# Editing a minibinder against DevR, one residue at a time

The target was the transcriptional regulatory protein DevR (DosR) from Actinomycetes.

Target sequence: MNTDSRVTTLIVDNDAWVRRGMKDILEATPDIVVVAEAEDGDQVPAKVTRFRPHVVLMDLKMVRVGGLEATRQLMLMPNPPKVIAMTAFDVDGLVIEAVEAGAHSFMRKDAAPEAFQQAVRVVASDHALFSRDSLRAIAESTPREPVRDQTALAVLTDREREVLVQLATGLGNGEIAERMYLGETTIKSHVSSLFSKLGVNNRVRASLVAYRCGLVV

Starting binder sequence: SENERFAAEFLEAIRTGKMPRRKAEFFLAAMKLFLARQVKEGKGEPADQAAFYARLKRRAEELLAERDRQ

Predicted complex (target, then binder):
């Protein structure tokens, strides 16, 4: 694996021990590099602009600016980084909020070291890292908005609807392209279009719409 | 050495209560990977690094156990 294919990361956590441990975990393999660190959410936009990381590991509980707000700010940027939200304790209470803010994955800080390495690889390659069961449970625990959901589905083309179904099963763009017998560039165009039409900014949020509308079970 | 300095700071953080058990366990797992990488980079002998890790882990667990009994 050459150095041009390494996944670049930013670690955001107000605890120096956590940042040191996470750097040691991520750089234990040659395909991942930590290009910057931030101590609080208010530092994150400047670090992302300067270092252009592929993936941000974002602690949700920080002092000046929390990780959810920092994630929302990043998602407003052109070509935003992928975000892995991190917490120590309350997974269910923060997972919905992390997904709504634009996170691509959600992990406890006490997960096995290899899980962080794999999460970074998966989100960098445009795969969803939430399980179907987790996404379904989140969708069922959120109040339904049937009029908005049905309006959103009505504006999708048949092709966009099929792409949304495949995407909600966790497939990446290359896998969807193979399954639908289309080029990957064509799939990227459909994904971009359906995101715009649904008012979502990532595949996890798009998947939640599919589950809420009953398009996927 | 640099490893010994970091280990001393880590153990002191446990002793003074600044390092909760779950965070200490996280750092120990990370240190194991760091030391393994140092060996791969030629920055230490495997046996020396394994012995260093074993001592650090044992001492950390002793301090955590002492703190929990208080």
């Amino acid at each position: 694996m050459n150095t041009d294919s390494r996944v670049t990361t930013l670690i955001v956590d107000n605890d120096a021990w956590v940042r040191r441990g996470m750097k040691d975990i991520l750089e234990a393999t040659p395909d991942i590099v930590v290009v910057a660190e931030a101590e609080d959410g208010d530092q994150v936009p400047a670090k992302v602009t300067r270092f252009r990381p592929h993936v941000v590991l974002m602690d949700l509980k920080m002092v000046r600016v929390g990780g959810l707000e920092a994630t929302r700010q990043l998602m407003l940027m052109p070509n935003p980084p992928k975000v892995i939200a991190m917490t120590a304790f309350d997974v269910d209470g923060l997972v919905i909020e992390a997904v709504e803010a634009g996170a691509h994955s959600f992990m406890r800080k006490d997960a096995a070291p290899e899980a962080f390495q794999q999460a970074v690889r998966v989100v960098a390659s445009d795969h969803a890292l939430f399980s179907r069961d987790s996404l379904r449970a989140i969708a069922e625990s959120t109040p339904r908005e049937p009029v908005r959901d049905q309006t959103a589905l009505a504006v999708l083309t048949d092709r966009e609807r099929e792409v949304l179904v495949q995407l909600a099963t966790g497939l990446g763009n290359g896998e969807i392209a193979e399954r639908m017998y289309l080029g990957e560039t064509t799939i990227k165009s459909h994904v971009s279009s359906l995101f715009s039409k649904l008012g979502v900014n990532n595949r996890v949020r798009a998947s939640l719409v599919a589950y809420r509308c009953g398009l996927v079970v | 050495s640099e490893n010994e300095r970091f280990a001393a700071e880590f153990l002191e953080a446990i002793r003074t209560g600044k390092m909760p058990r779950r965070k200490a366990e996280f750092f120990l797992a990370a240190m194991k990977l760091f030391l393994a990488r140092q060996v791969k980079e030629g920055k230490g002998e495997p046996a020396d690094q394994a012995a260093f890790y074993a001592r650090l882990k044992r001492r950390a667990e002793e301090l955590l156990a002492e703190r929990d009994r208080q």

All structures and binding effects here were computed rather than measured, and may be mistaken.

## Round 1: K23M

The starting design served as the first reference. Its Lys23, in helix 2, lay against target Asp15 and formed a salt bridge with it. Once K23M was in the sequence, predicted affinity was far lower, and the edit was dropped.

The variant could not be placed reliably on the target. Methionine is nearly as long as lysine but uncharged, so the loss of a partner for Asp15 was the likely cause.

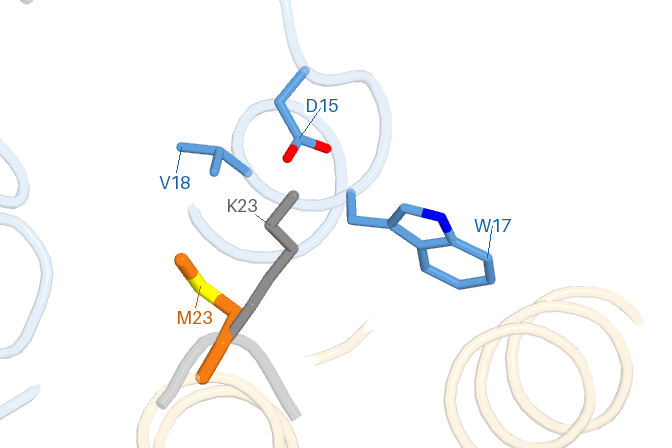
K23M beside target Asp15, Trp17 and Val18, with the old side chain in gray, the new one in orange and target residues in blue. Here and below, any dashes link polar atoms that lie close in one sampled model; the description keeps to bonds found in a majority of the models.

## Round 2: A30H

Binder Ala30, in helix 2, rested against Gly21 and Ile25 of a target helix. With A30H, predicted binding moved steeply downward, and the reference stood.

No dependable bound structure emerged. Glycine has no side chain, which lets a neighbouring helix approach closely, and a histidine ring probably needed more room than that approach left.

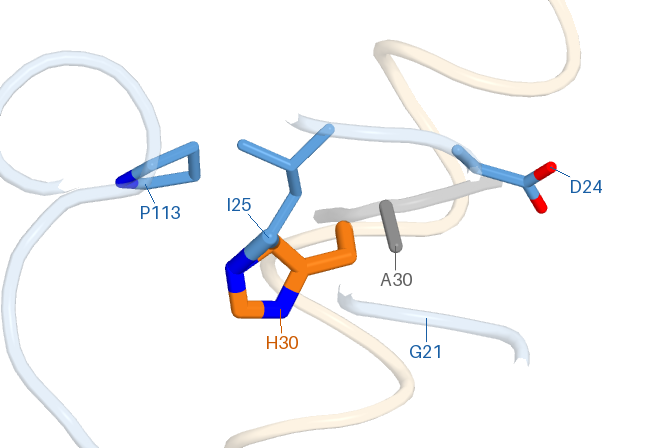
A30H with target Gly21, Asp24, Ile25 and Pro113.

## Round 3: A13V

Binder Ala13, in helix 1, only grazed target Trp17. Compared with the reference, A13V was predicted to leave affinity about the same, and it was not carried forward.

Valine did make fuller contact with Trp17. Any benefit may have been offset by the weaker preference of valine for helices.

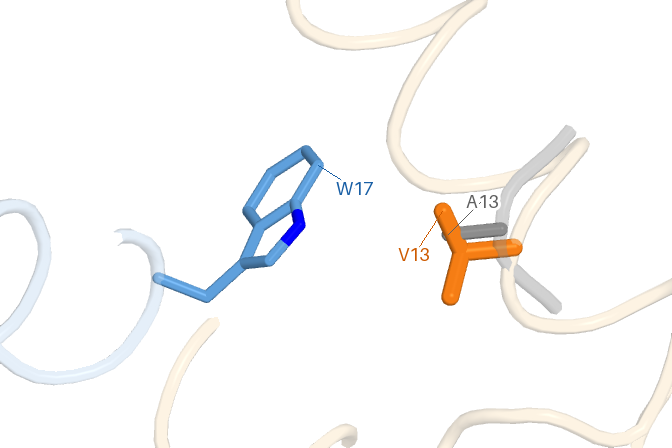
A13V next to target Trp17.

## Round 4: F34K

Binder Phe34, in helix 2, held its ring against target Asp24. For F34K, modelled binding was roughly steady, so the reference did not change.

Lys34 touched Asp24 without forming a salt bridge. Elsewhere, binder Glu9 gained a salt bridge to target Arg20, while binder Arg37 lost its packing against target Glu27. These shifts may have cancelled out.

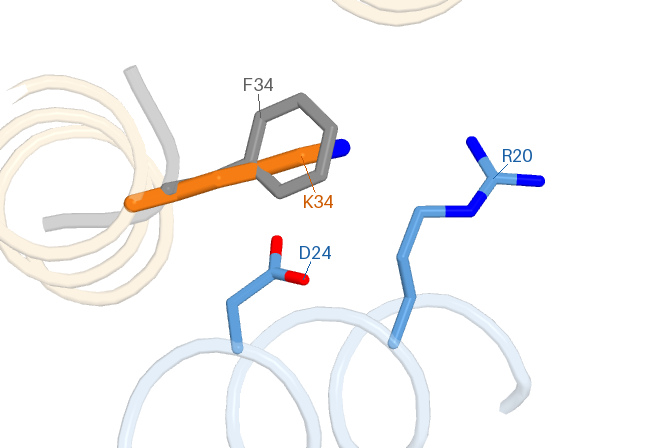
F34K with target Arg20 and Asp24.

## Round 5: R22E

Binder Arg22, in helix 2, formed a salt bridge with target Asp110 and lay near the positive charge of target Arg108. With R22E in place, affinity was expected to be lower, and arginine stayed.

The variant's position on the target was uncertain. Reversing the charge could have eased repulsion from Arg108, but probably cost more by setting one acid against another at Asp110.

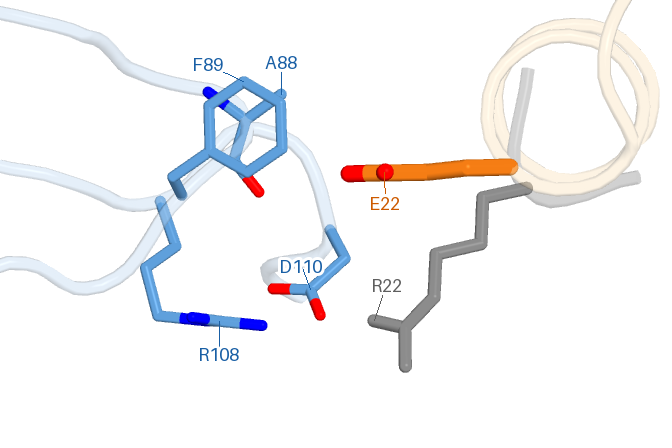
R22E among target Ala88, Phe89, Arg108 and Asp110.

## Round 6: F26Y

Binder Phe26, in helix 2, nestled among target Val18, Gly21, Met22 and Ile25. The predicted direction of binding for F26Y was downward, and the edit was set aside.

The modelled complex was too uncertain to supply new contacts. Tyrosine adds a hydroxyl to the ring, and this nonpolar patch plausibly had little to offer a polar group.

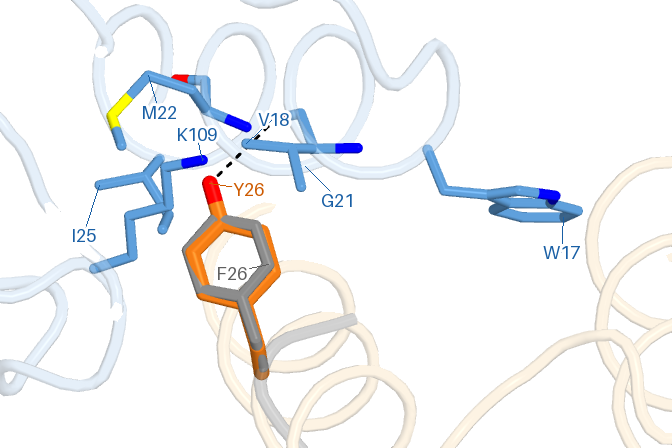
F26Y with target Trp17, Val18, Gly21, Met22, Ile25 and Lys109.

## Round 7: F34R

Binder Phe34 still presented an uncharged ring to target Asp24. F34R was predicted to enhance affinity greatly over the reference, and this variant became the new reference.

Arg34 formed a salt bridge with Asp24 and lay against both it and target Arg20, despite the latter's like charge. The longer reach and broad guanidinium group of arginine probably allowed a pairing that lysine had not made, which suggested that geometry mattered along with charge.

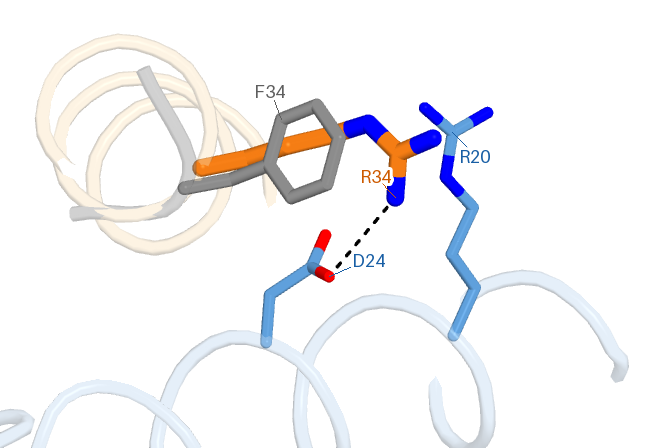
F34R with target Arg20 and Asp24.

## Round 8: A30E

In the new reference, binder Ala30 remained against target Gly21 and Ile25. For A30E, computed binding was much weaker, and alanine was kept.

No trustworthy binding arrangement was found. Glutamate and histidine differ chemically, but both are much larger than alanine, so crowding was the simplest explanation for the two results.

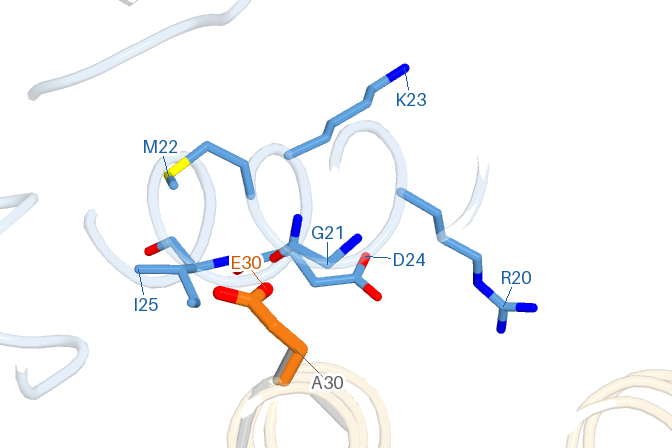
A30E laid onto the earlier design's pose, with target residues Arg20 through Ile25.

## Round 9: K23L

Binder Lys23 kept its salt bridge to target Asp15 and now also touched target Trp17 and Phe89. Once K23L was introduced, predicted affinity fell sharply, and the reference was retained.

The variant had no well-defined place on the target. Like methionine, leucine offered hydrophobic surface without charge, which strengthened the inference that this position depended on pairing with Asp15.

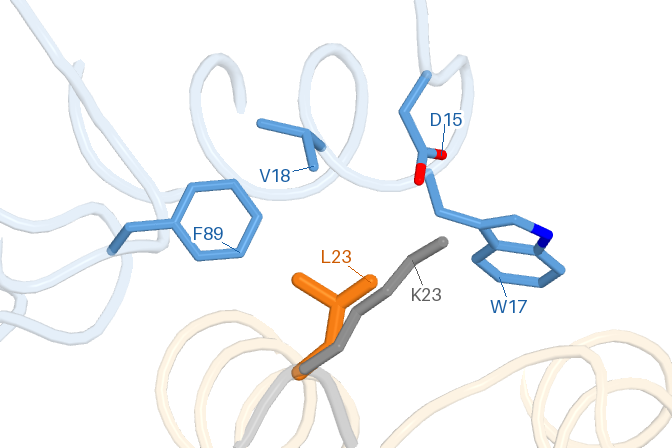
K23L with target Asp15, Trp17, Val18 and Phe89.

## Round 10: R34H

Binder Arg34 contacted target Arg20 and was salt-bridged to target Asp24. R34H sent predicted binding far downward, so arginine remained.

His34 still touched Asp24 and made a hydrogen bond to it, but the salt bridge and the Arg20 contact were gone. A shorter, mostly neutral side chain apparently could not replace them.

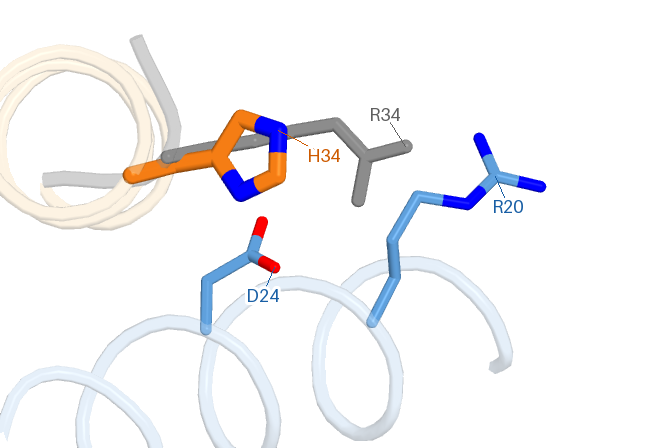
R34H beside target Arg20 and Asp24.

## Round 11: R22I

In this reference, binder Arg22 leaned on target Phe89 while pairing with target Asp110, close to target Arg108. By comparison, R22I was predicted to reduce affinity greatly, and it was discarded.

Its contacts could not be assigned with confidence. Short, branched and uncharged, isoleucine could not pair with Asp110 and may also have fallen short of Phe89.

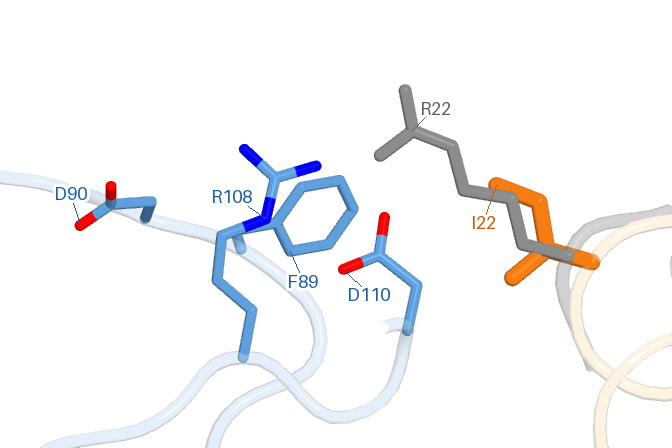
R22I with target Phe89, Asp90, Arg108 and Asp110.

## Round 12: R22Y

This edit also replaced binder Arg22, the partner of target Phe89 and Asp110. For R22Y, modelled binding was far lower, and the reference stayed as it was.

Tyr22 settled against target Ala88 instead. Binder Lys23 gained contact with target Val18, and binder Phe26 with target Phe116, but this extra packing seemingly did not repay the loss of the arginine's interactions.

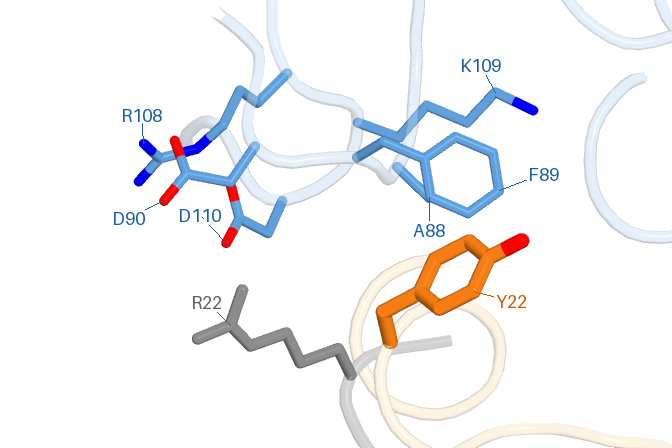
R22Y among target Ala88, Phe89, Asp90, Arg108, Lys109 and Asp110.

## Round 13: F26Y

With Arg34 in the binder, its Phe26 touched target Phe89 as well as Val18, Gly21, Met22 and Ile25. Once F26Y was added to this background, expected affinity was lower, and phenylalanine was kept.

Tyr26 retained all those contacts and added hydrogen bonds to the backbone of target Val18 and Met22, so the contacts alone did not explain the decline. Stripping water from the hydroxyl may have cost more than those bonds returned.

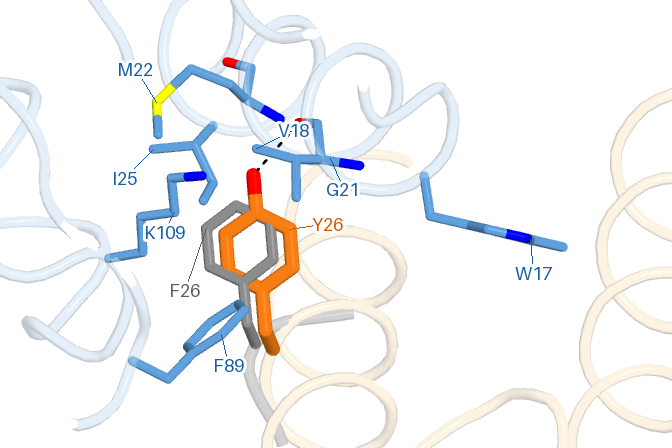
F26Y with target residues including Val18, Gly21, Met22, Ile25 and Phe89.

## Round 14: F6I

Binder Phe6, in helix 1, lay against target Arg20. With F6I, predicted binding moved upward, and the edit joined F34R in the reference.

Ile6 touched the same residue, leaving no obvious explanation in the contacts. A more compact hydrophobic group may have fitted better along the arginine side chain.

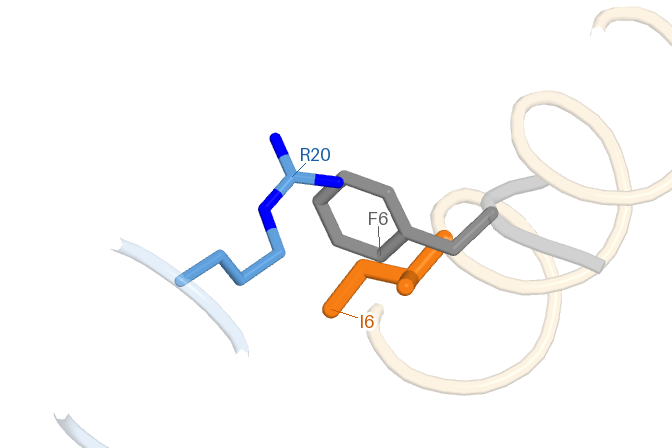
F6I next to target Arg20.

## Round 15: I6A

Binder Ile6 now supplied that contact with target Arg20. Relative to the reference, I6A was predicted to weaken affinity by a large margin, and isoleucine stayed.

Ala6 made no consistent contact with the target. The position appeared to need enough bulk to reach across the interface, which a methyl group lacked.

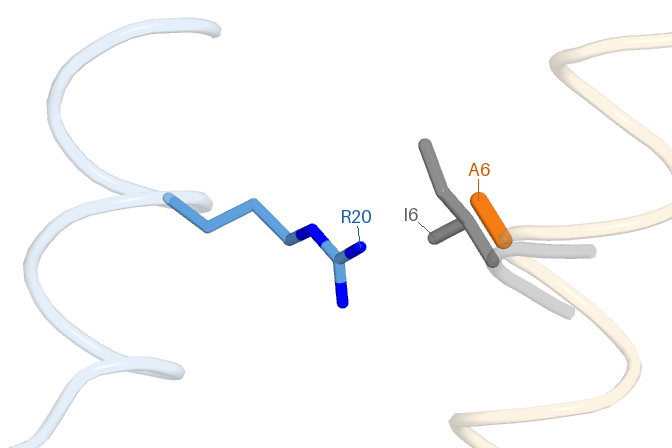
I6A next to target Arg20.

## Round 16: F27V

Binder Phe27, in helix 2, contacted target Trp17 and Arg20. For F27V, computed binding was higher, and the edit was carried into the reference.

Val27 touched only Trp17, and binder Ala13 lost its contact with that residue. These losses did not account for the gain, although a smaller side chain might have let the helices settle together with less strain.

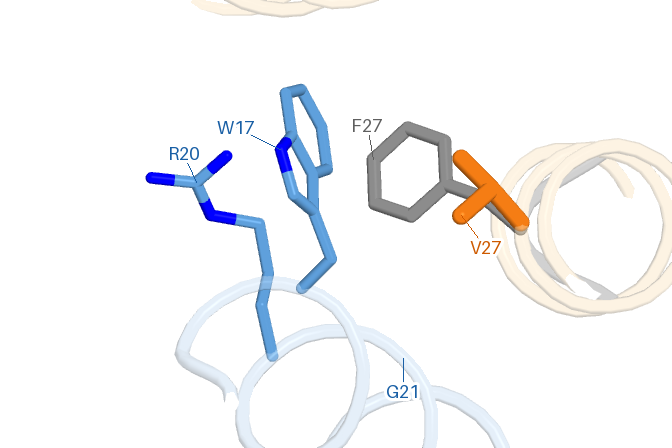
F27V with target Trp17, Arg20 and Gly21.

## The final design: F6I+F27V+F34R

The best design in the series carried F6I+F27V+F34R. It was predicted to bind far better than the start, and its interface was modelled with confidence.

Final binder sequence: SENERIAAEFLEAIRTGKMPRRKAEFVLAAMKLRLARQVKEGKGEPADQAAFYARLKRRAEELLAERDRQ

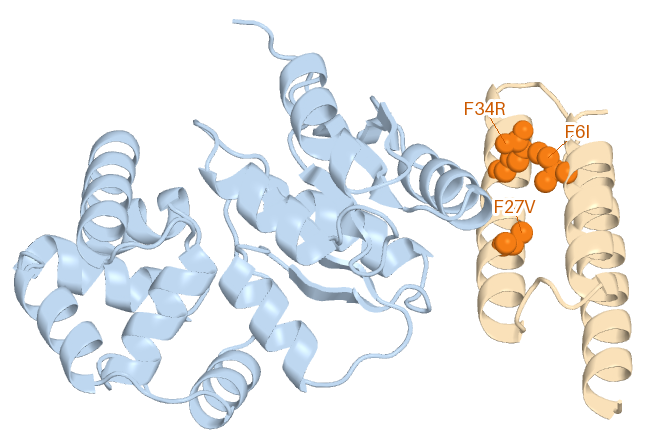
The whole final complex, with the target in pale blue, the binder in pale orange and the side chains changed by F6I+F27V+F34R as orange spheres.

## What DevR wanted from a binder

The predictions favored a close, nonpolar fit along binder helix 2. Phe26 covered target Val18, Gly21, Met22 and Ile25, and fared better without a hydroxyl. Binder position 30, facing target Gly21 and Ile25, strongly favored a small alanine over histidine or glutamate. Binder Ala29 and Leu33 extended this surface to target Pro113, though neither was varied.

Around that core, the predictions favored long, positive binder side chains: Lys23 for target Asp15, and Arg34 for target Asp24, where neither lysine nor histidine matched it. Binder Arg22 outranked every replacement tried, but in the final model it touched target Phe89 without the earlier salt bridge to Asp110, so its value may not lie in charge alone. Binder Arg37 paired with target Glu27 and was not tested.

Near target Trp17 and Arg20, the predictions favored moderately sized hydrophobic residues, Ile6 and Val27, with binder Glu9, Phe10 and Met19 also surrounding Trp17. The binder changes they argued against were enlarging position 30, removing the positive charge at 22 or 23, adding a hydroxyl at 26, and shortening position 6 until it no longer reached the target.